User: The target is an antibiotic biosynthesis monooxygenase family protein from Actinomycetes.

Target sequence: MLVDGGWSAGPAEPRFPEADDGGNMITEIVTMDVRLGAEEAFSSAFGEVCGLLLVSVGCRSVKLVRGVEDPSRFVAIVEWDSVESSVKNFVDTVRYMAFAARLMPYFVQDPLVEHFDDQLA

Starting binder: MSRLRVEHELEIDGRRYEVEIVLDMDDPVDLSLSELMEEMRRAPRREGAVVVTLPNGSRVRLRRA

This is the structural model for those sequences.
């Protein structure tokens, strides 16, 4: 089953920036717990599909990191122009269906998705 | 040529469908879910399946599970 309820849109209405901040963006943190013994296969699978995410309008970067204390835990760090762009240009697309379908068999539980405003920009 | 092929199950209006998605990874065409549904409505049915083929050769096949 595709995970369809884990990603949420931001505010119902868009906000206007008050000033030219040149990089006021949203950091998306996706925490994924991977089946024991499948960690290298998962990392390889993520590498196969991360292009589907990177080509999304509004996606600036993707980084995948692996837990040192818990090597079965992975975190994707994704920079977006906005939460709205992540929903409209990725989550609500066929690319996301394929992306999620490729990765879903590796998860022991639904990924945790959180969004953060950059406080130091 | 780099292609990603995945299979998944969807539920639409209480019915289960097997979905096969084949994407060209060198030119991943952006198609919204609403656009996919419109294309599926127009696509011819063949052997119990509906296939939507995108201009770059990517395709989505839906078949009743």
């Amino acid at each position: 089953m595709l995970v369809d309820g884990g990603w949420s849109a931001g505010p119902a209405e868009p906000r206007f920036p008050e000033a030219d901040d040149g990089g006021n963006m949203i950091t998306e943190i996706v925490t994924m717990d991977v089946r024991l013994g499948a960690e290298e296969a998962f990392s390889s699978a993520f590498g196969e599909v991360c292009g589907l995410l990177l080509v999304s309008v509004g996606c600036r970067s993707v980084k995948l990191v692996r837990g040192v204390e818990d090597p079965s835990r992975f975190v994707a760090i994704v920079e977006w122009d906005s939460v709205e762009s992540s929903v409209k240009n990725f989550v609500d697309t066929v690319r996301y269906m394929a992306f999620a379908a490729r990765l879903m068999p590796y998860f022991v539980q639904d990924p945790l998705v959180e969004h953060f405003d950059d406080q130091l920009a | 040529m780099s292609r990603l092929r995945v299979e998944h199950e969807l539920e639409i209006d209480g019915r289960r469908y097997e979905v096969e998605i084949v994407l060209d990874m060198d030119d991943p065409v952006d198609l919204s879910l609403s656009e996919l549904m419109e294309e599926m409505r127009r696509a011819p049915r063949r052997e119990g399946a509906v296939v939507v083929t995108l201009p770059n050769g990517s395709r989505v096949r839906l078949r009743r599970a």

Advisor: Every structure and outcome here comes from computational prediction, not from an experiment.

User: Is the predicted effect of the binder change I21L on affinity positive, negative or null?

Advisor: Negative. I21, on the second strand, rests against the target's M97 and A98. With leucine, no reliable pose emerges, so contacts cannot explain the loss. The starting binder remains the template, the best design so far.

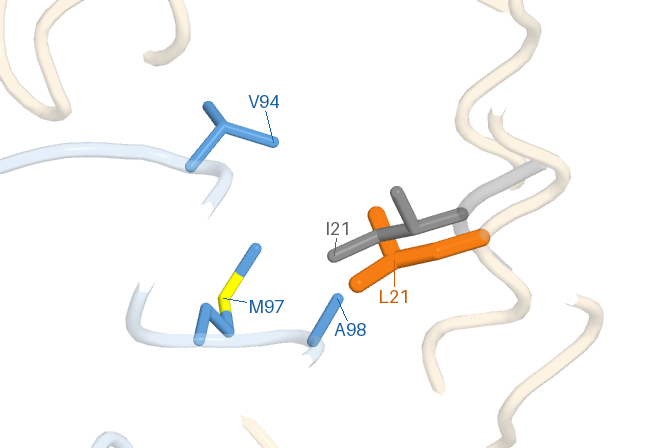
I21L near target V94, M97 and A98, with the old side chain gray, the new one orange and target residues blue. In every panel, a dashed line is a polar contact in that particular model; the text goes by what most predictions agree on, which may be fewer bonds.

User: Would H8T impair recognition of the target?

Advisor: No, predicted recognition improves. On the first strand, H8 touches target A101 and M104, while threonine keeps only A101; binder P28 also loses target L52. Fewer contacts don't explain a gain, though threonine generally suits strands. H8T joins the template.

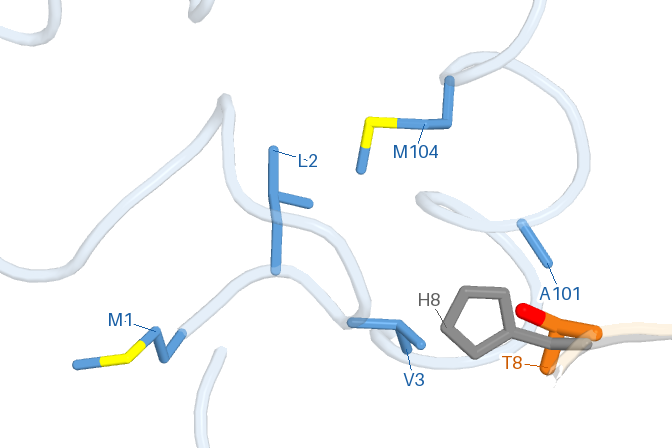
H8T near target L2, A101 and M104.

User: How would binding shift with L31V?

Advisor: It is predicted to weaken. Either residue at this loop position lies against target V94 and shares a backbone hydrogen bond with it, so the contacts offer no clear cause. The template keeps L31.

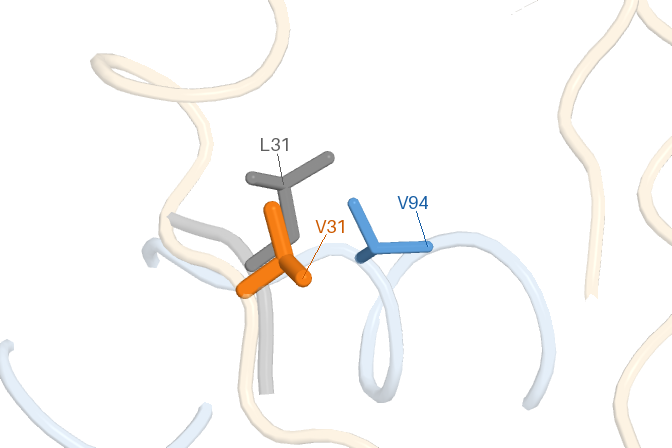
L31V beside target V94.

User: What is the effect of L31V/L62Y?

Advisor: Strongly negative for predicted affinity. V31 holds the same contacts with target V94, and position 62, on the fourth strand, has no lasting target contact either way. Since L31V alone costs less, tyrosine probably adds harm, perhaps by disturbing the binder's fold. Neither change is kept.

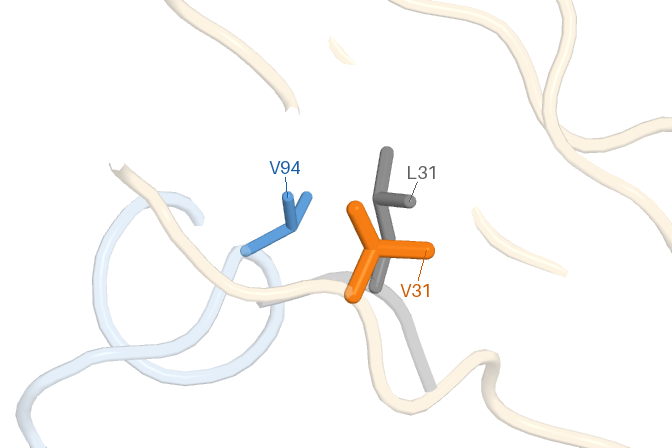
L31V, from the L31V/L62Y variant, beside target V94.

User: V29P would impair recognition. True?

Advisor: Not true; modelled recognition improves. V29, in the loop, makes no stable target contact. Proline nestles against target R95 and hydrogen-bonds to it through the backbone, while binder P28 gains contact with target L52 and R95. The rigid ring may hold the loop in a favorable shape. V29P enters the template.

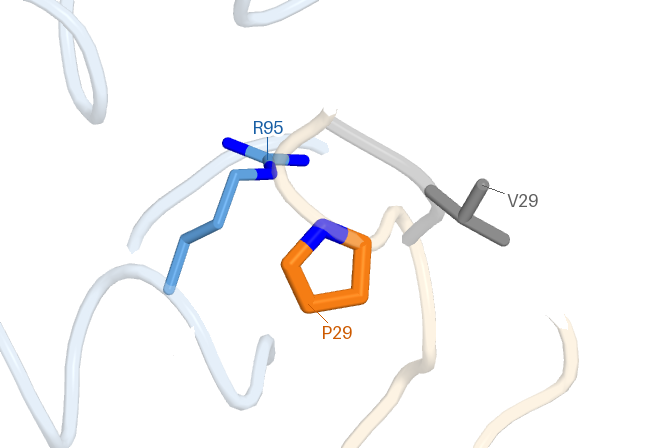
V29P beside target R95.

User: How would binding respond to L36P?

Advisor: It is expected to weaken sharply. L36, in the binder's helix, covers target V94 and M97, and proline loses both. Other contacts rearrange, with binder L33 no longer leaning on target D92. Proline lacks a backbone NH and probably distorts the helix as well. L36 stays.

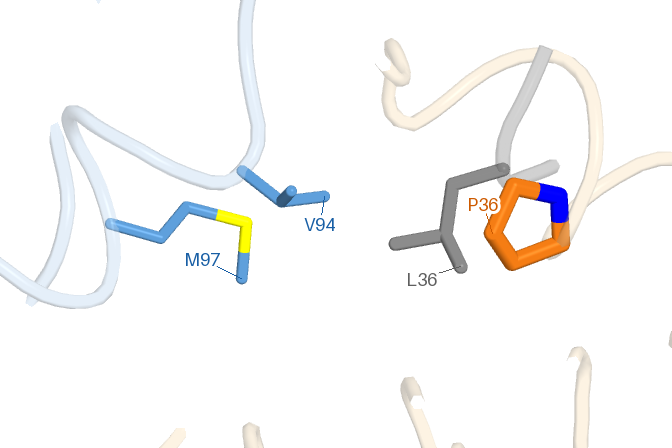
L36P near target V94 and M97.

User: Is P29Y positive, negative or null?

Advisor: Strongly negative in the prediction. Tyrosine loses proline's hydrogen bond and packing with target R95, and binder P28 comes away from target L52 and R95. This fits the idea that proline shapes the loop. P29 stays.

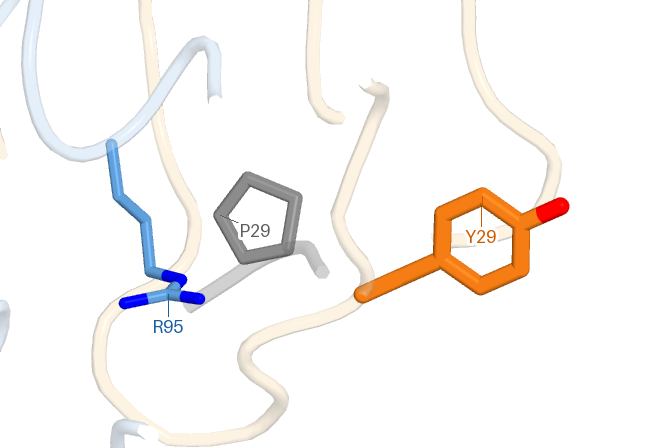
P29Y near target R95.

User: Would I21L impair recognition on the current template?

Advisor: No, predicted recognition stays about steady. Leucine keeps target M97 but gives up A98. The same change hurts the starting binder, so its effect apparently depends on the surrounding sequence. The template retains I21.

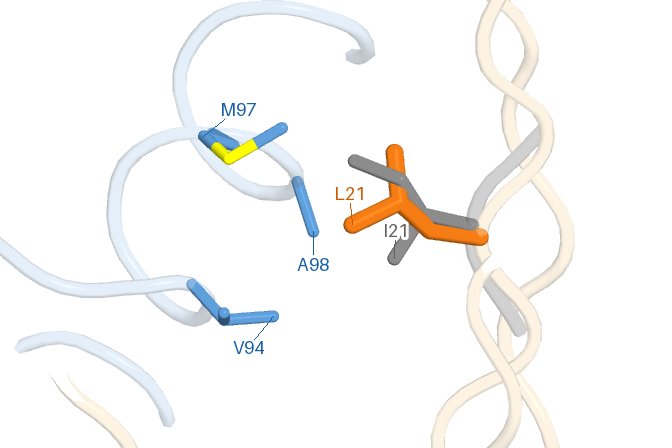
I21L near target V94, M97 and A98.

User: How would binding shift if the binder took on V6N?

Advisor: It would likely weaken greatly, by the prediction. V6, on the first strand, fits against target A98, A101 and R102. With asparagine, the complex has no dependable pose. A polar amide plausibly suits this alanine-lined surface poorly. V6 stays.

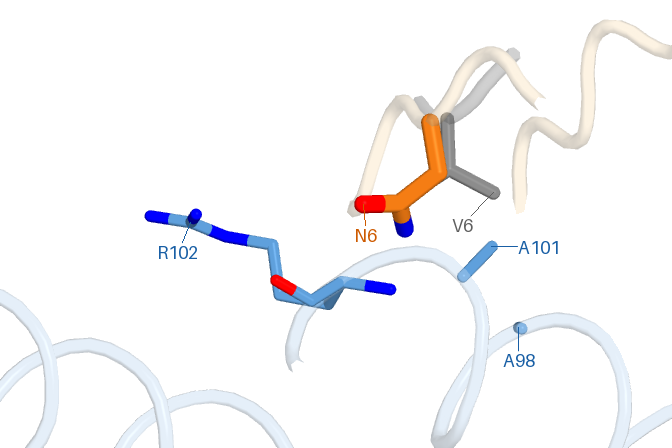
V6N near target A98, A101 and R102.

User: What effect does M25I/P29E have?

Advisor: A negative one on computed affinity. In the loop, M25 lies against target L52, whereas isoleucine only grazes E48 and L52. Glutamate merely brushes target R95, despite their opposite charges, and proline's hydrogen bond is gone. New contacts elsewhere with target V94 and R95 don't compensate. Either change could be responsible, and neither is kept.

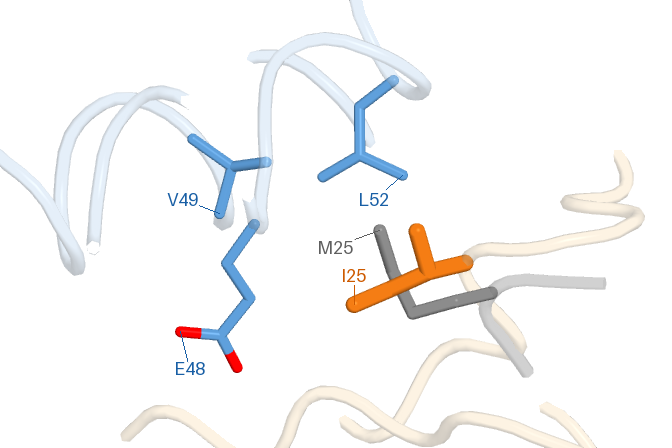
M25I near target E48, V49 and L52.

User: L31V/L33I would impair recognition. True?

Advisor: Not true; recognition is predicted to improve. V31 preserves the contacts with target V94. In the helix, I33, like leucine, touches target D92, T93 and M97 and shares a backbone hydrogen bond with D92. Binder P28 loses target V55, and P29 stops packing against R95, so contacts don't explain the gain. L31V alone hurts an earlier template, but L33I is untested alone, so credit goes to the pair. Both join the template.

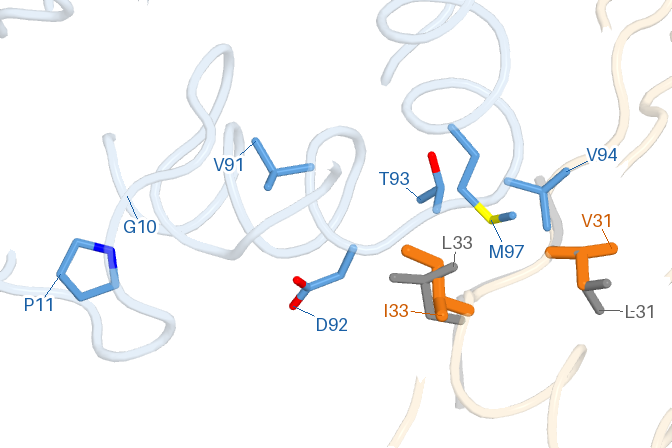
L33I and L31V near target D92, T93, V94 and M97.

User: How would binding shift with L36T?

Advisor: Predicted binding weakens. Threonine keeps target V94 but loses M97, and binder V31 no longer packs against V94. Together with the proline result, this suggests position 36 needs a hydrophobic side chain long enough to span both target residues. L36 stays.

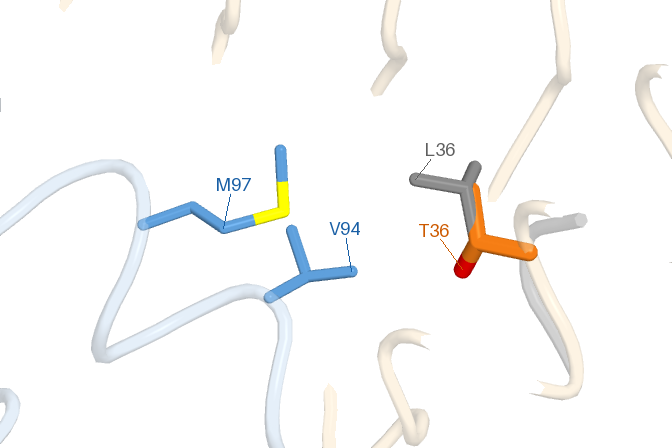
L36T near target V94 and M97.

User: Is I21L/R59E positive, negative or null?

Advisor: Negative, as modelled. Leucine keeps target M97 and A98 here, and position 59, on the fourth strand, makes no lasting target contact with either charge. Binder L4 loses target E48, while P28 and P29 regain packing with target V55 and R95. No clear cause emerges, and I21L's mixed results prevent blaming R59E alone. Neither is kept.

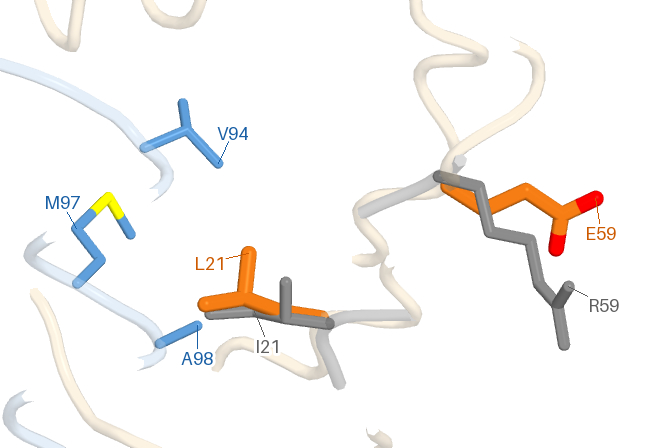
I21L/R59E, with target V94, M97 and A98 drawn.

User: Would V60W impair recognition?

Advisor: Yes, severely, according to the prediction. V60, on the fourth strand, only skims target V94. Tryptophan presses against V94 and M97, and the binder's loop gains contacts, but binder L4, V6 and I21 lose target E48, A98 and M97, respectively. The bulky ring may push those strands out of position. V60 stays.

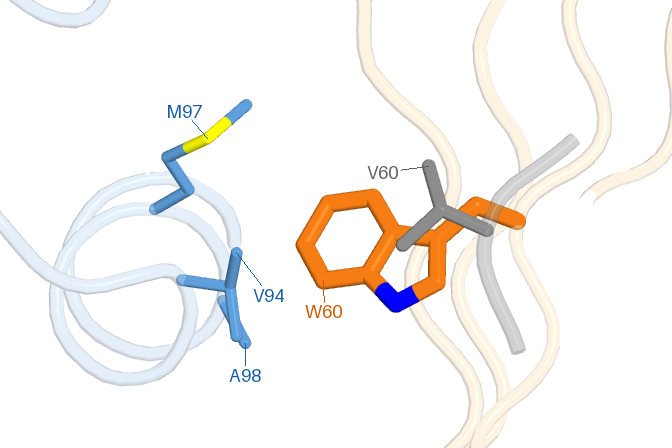
V60W near target V94, M97 and A98.

User: How would binding respond to R42E?

Advisor: Predicted binding would probably not shift. Neither residue at this helix position makes a lasting target contact, which may be why reversing the charge matters little. The template keeps R42.

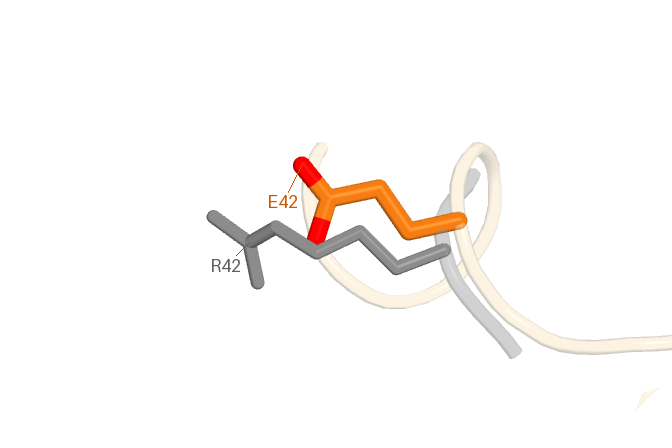
R42E, with no target residue close enough to draw.

User: What is the effect of M25N/S32N?

Advisor: Negative for predicted affinity. N25 trades methionine's contact with target L52 for a hydrogen bond to the backbone of E48. In the same loop, S32 brushes target D92, T93 and V94, and asparagine only the first two. Binder L4 loses target E48, and P29 loses its hydrogen bond to R95. The lost hydrophobic packing may matter, but the changes cannot be separated. Neither is kept.

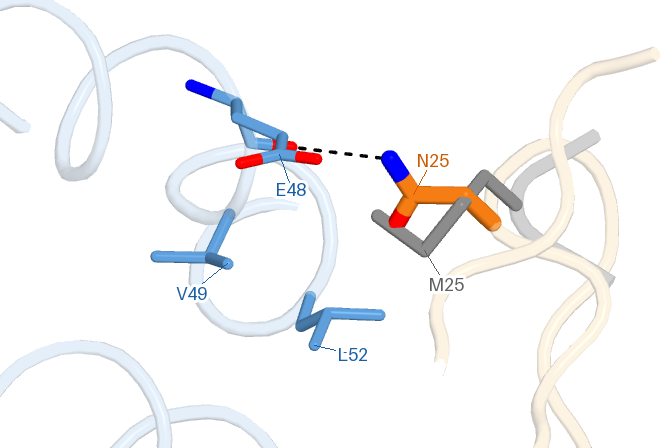
M25N near target E48, V49 and L52.

User: T53V would impair recognition. True?

Advisor: Not true; computed recognition holds about steady. Position 53, on the third strand, has no stable target contact before or after, and the two side chains are similar in shape. T53 stays.

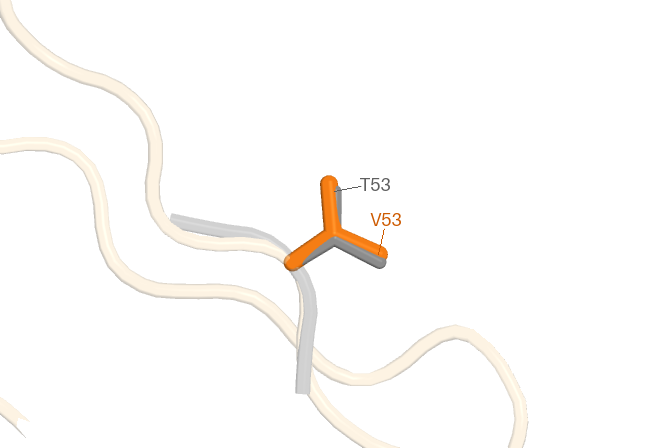
T53V, with no target residue near enough to show.

User: Which design is best overall?

Advisor: The one carrying H8T/V29P/L31V/L33I, which has a confidently modelled interface and is predicted to bind far better than the start.

Final binder: MSRLRVETELEIDGRRYEVEIVLDMDDPPDVSISELMEEMRRAPRREGAVVVTLPNGSRVRLRRA

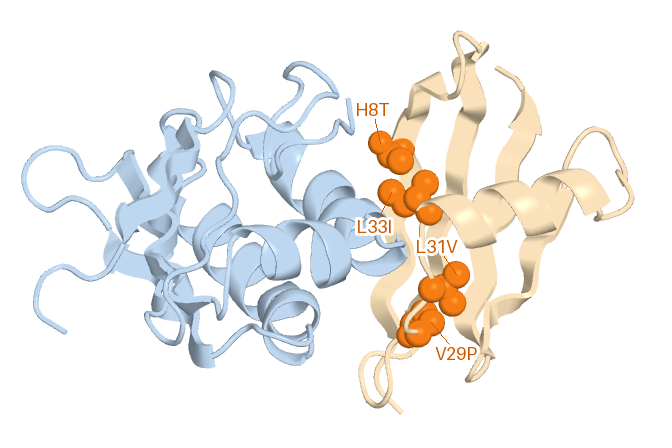
The final complex, with the target pale blue, the binder pale orange and side chains that differ from the start as orange spheres.

User: What does this target want from a binder?

Advisor: The predictions favor hydrophobic side chains of moderate size over the target's helical surface. Binder V6 and I21 cover target A98, with V6 also reaching A101 and R102, and I21 reaching M97. L36 spans target V94 and M97, while L23 and M25 meet target L52. At position 8, threonine does better than histidine.

They also favor proline at binder position 29, whose backbone hydrogen-bonds to target R95 while the neighboring D30 forms a salt bridge with it. Binder V31 and I33, favored as a pair, add packing and backbone hydrogen bonds to target V94 and D92.

The changes to avoid in the binder are asparagine at 6, tyrosine at 29, proline or threonine at 36, tryptophan at 60 and probably tyrosine at 62. Replacing M25 is doubtful, though tested only alongside other changes, and leucine at 21 never brings a gain. Positions 42 and 53 tolerate the changes tried. Extra contacts alone do not ensure better predicted binding, particularly when they displace existing ones.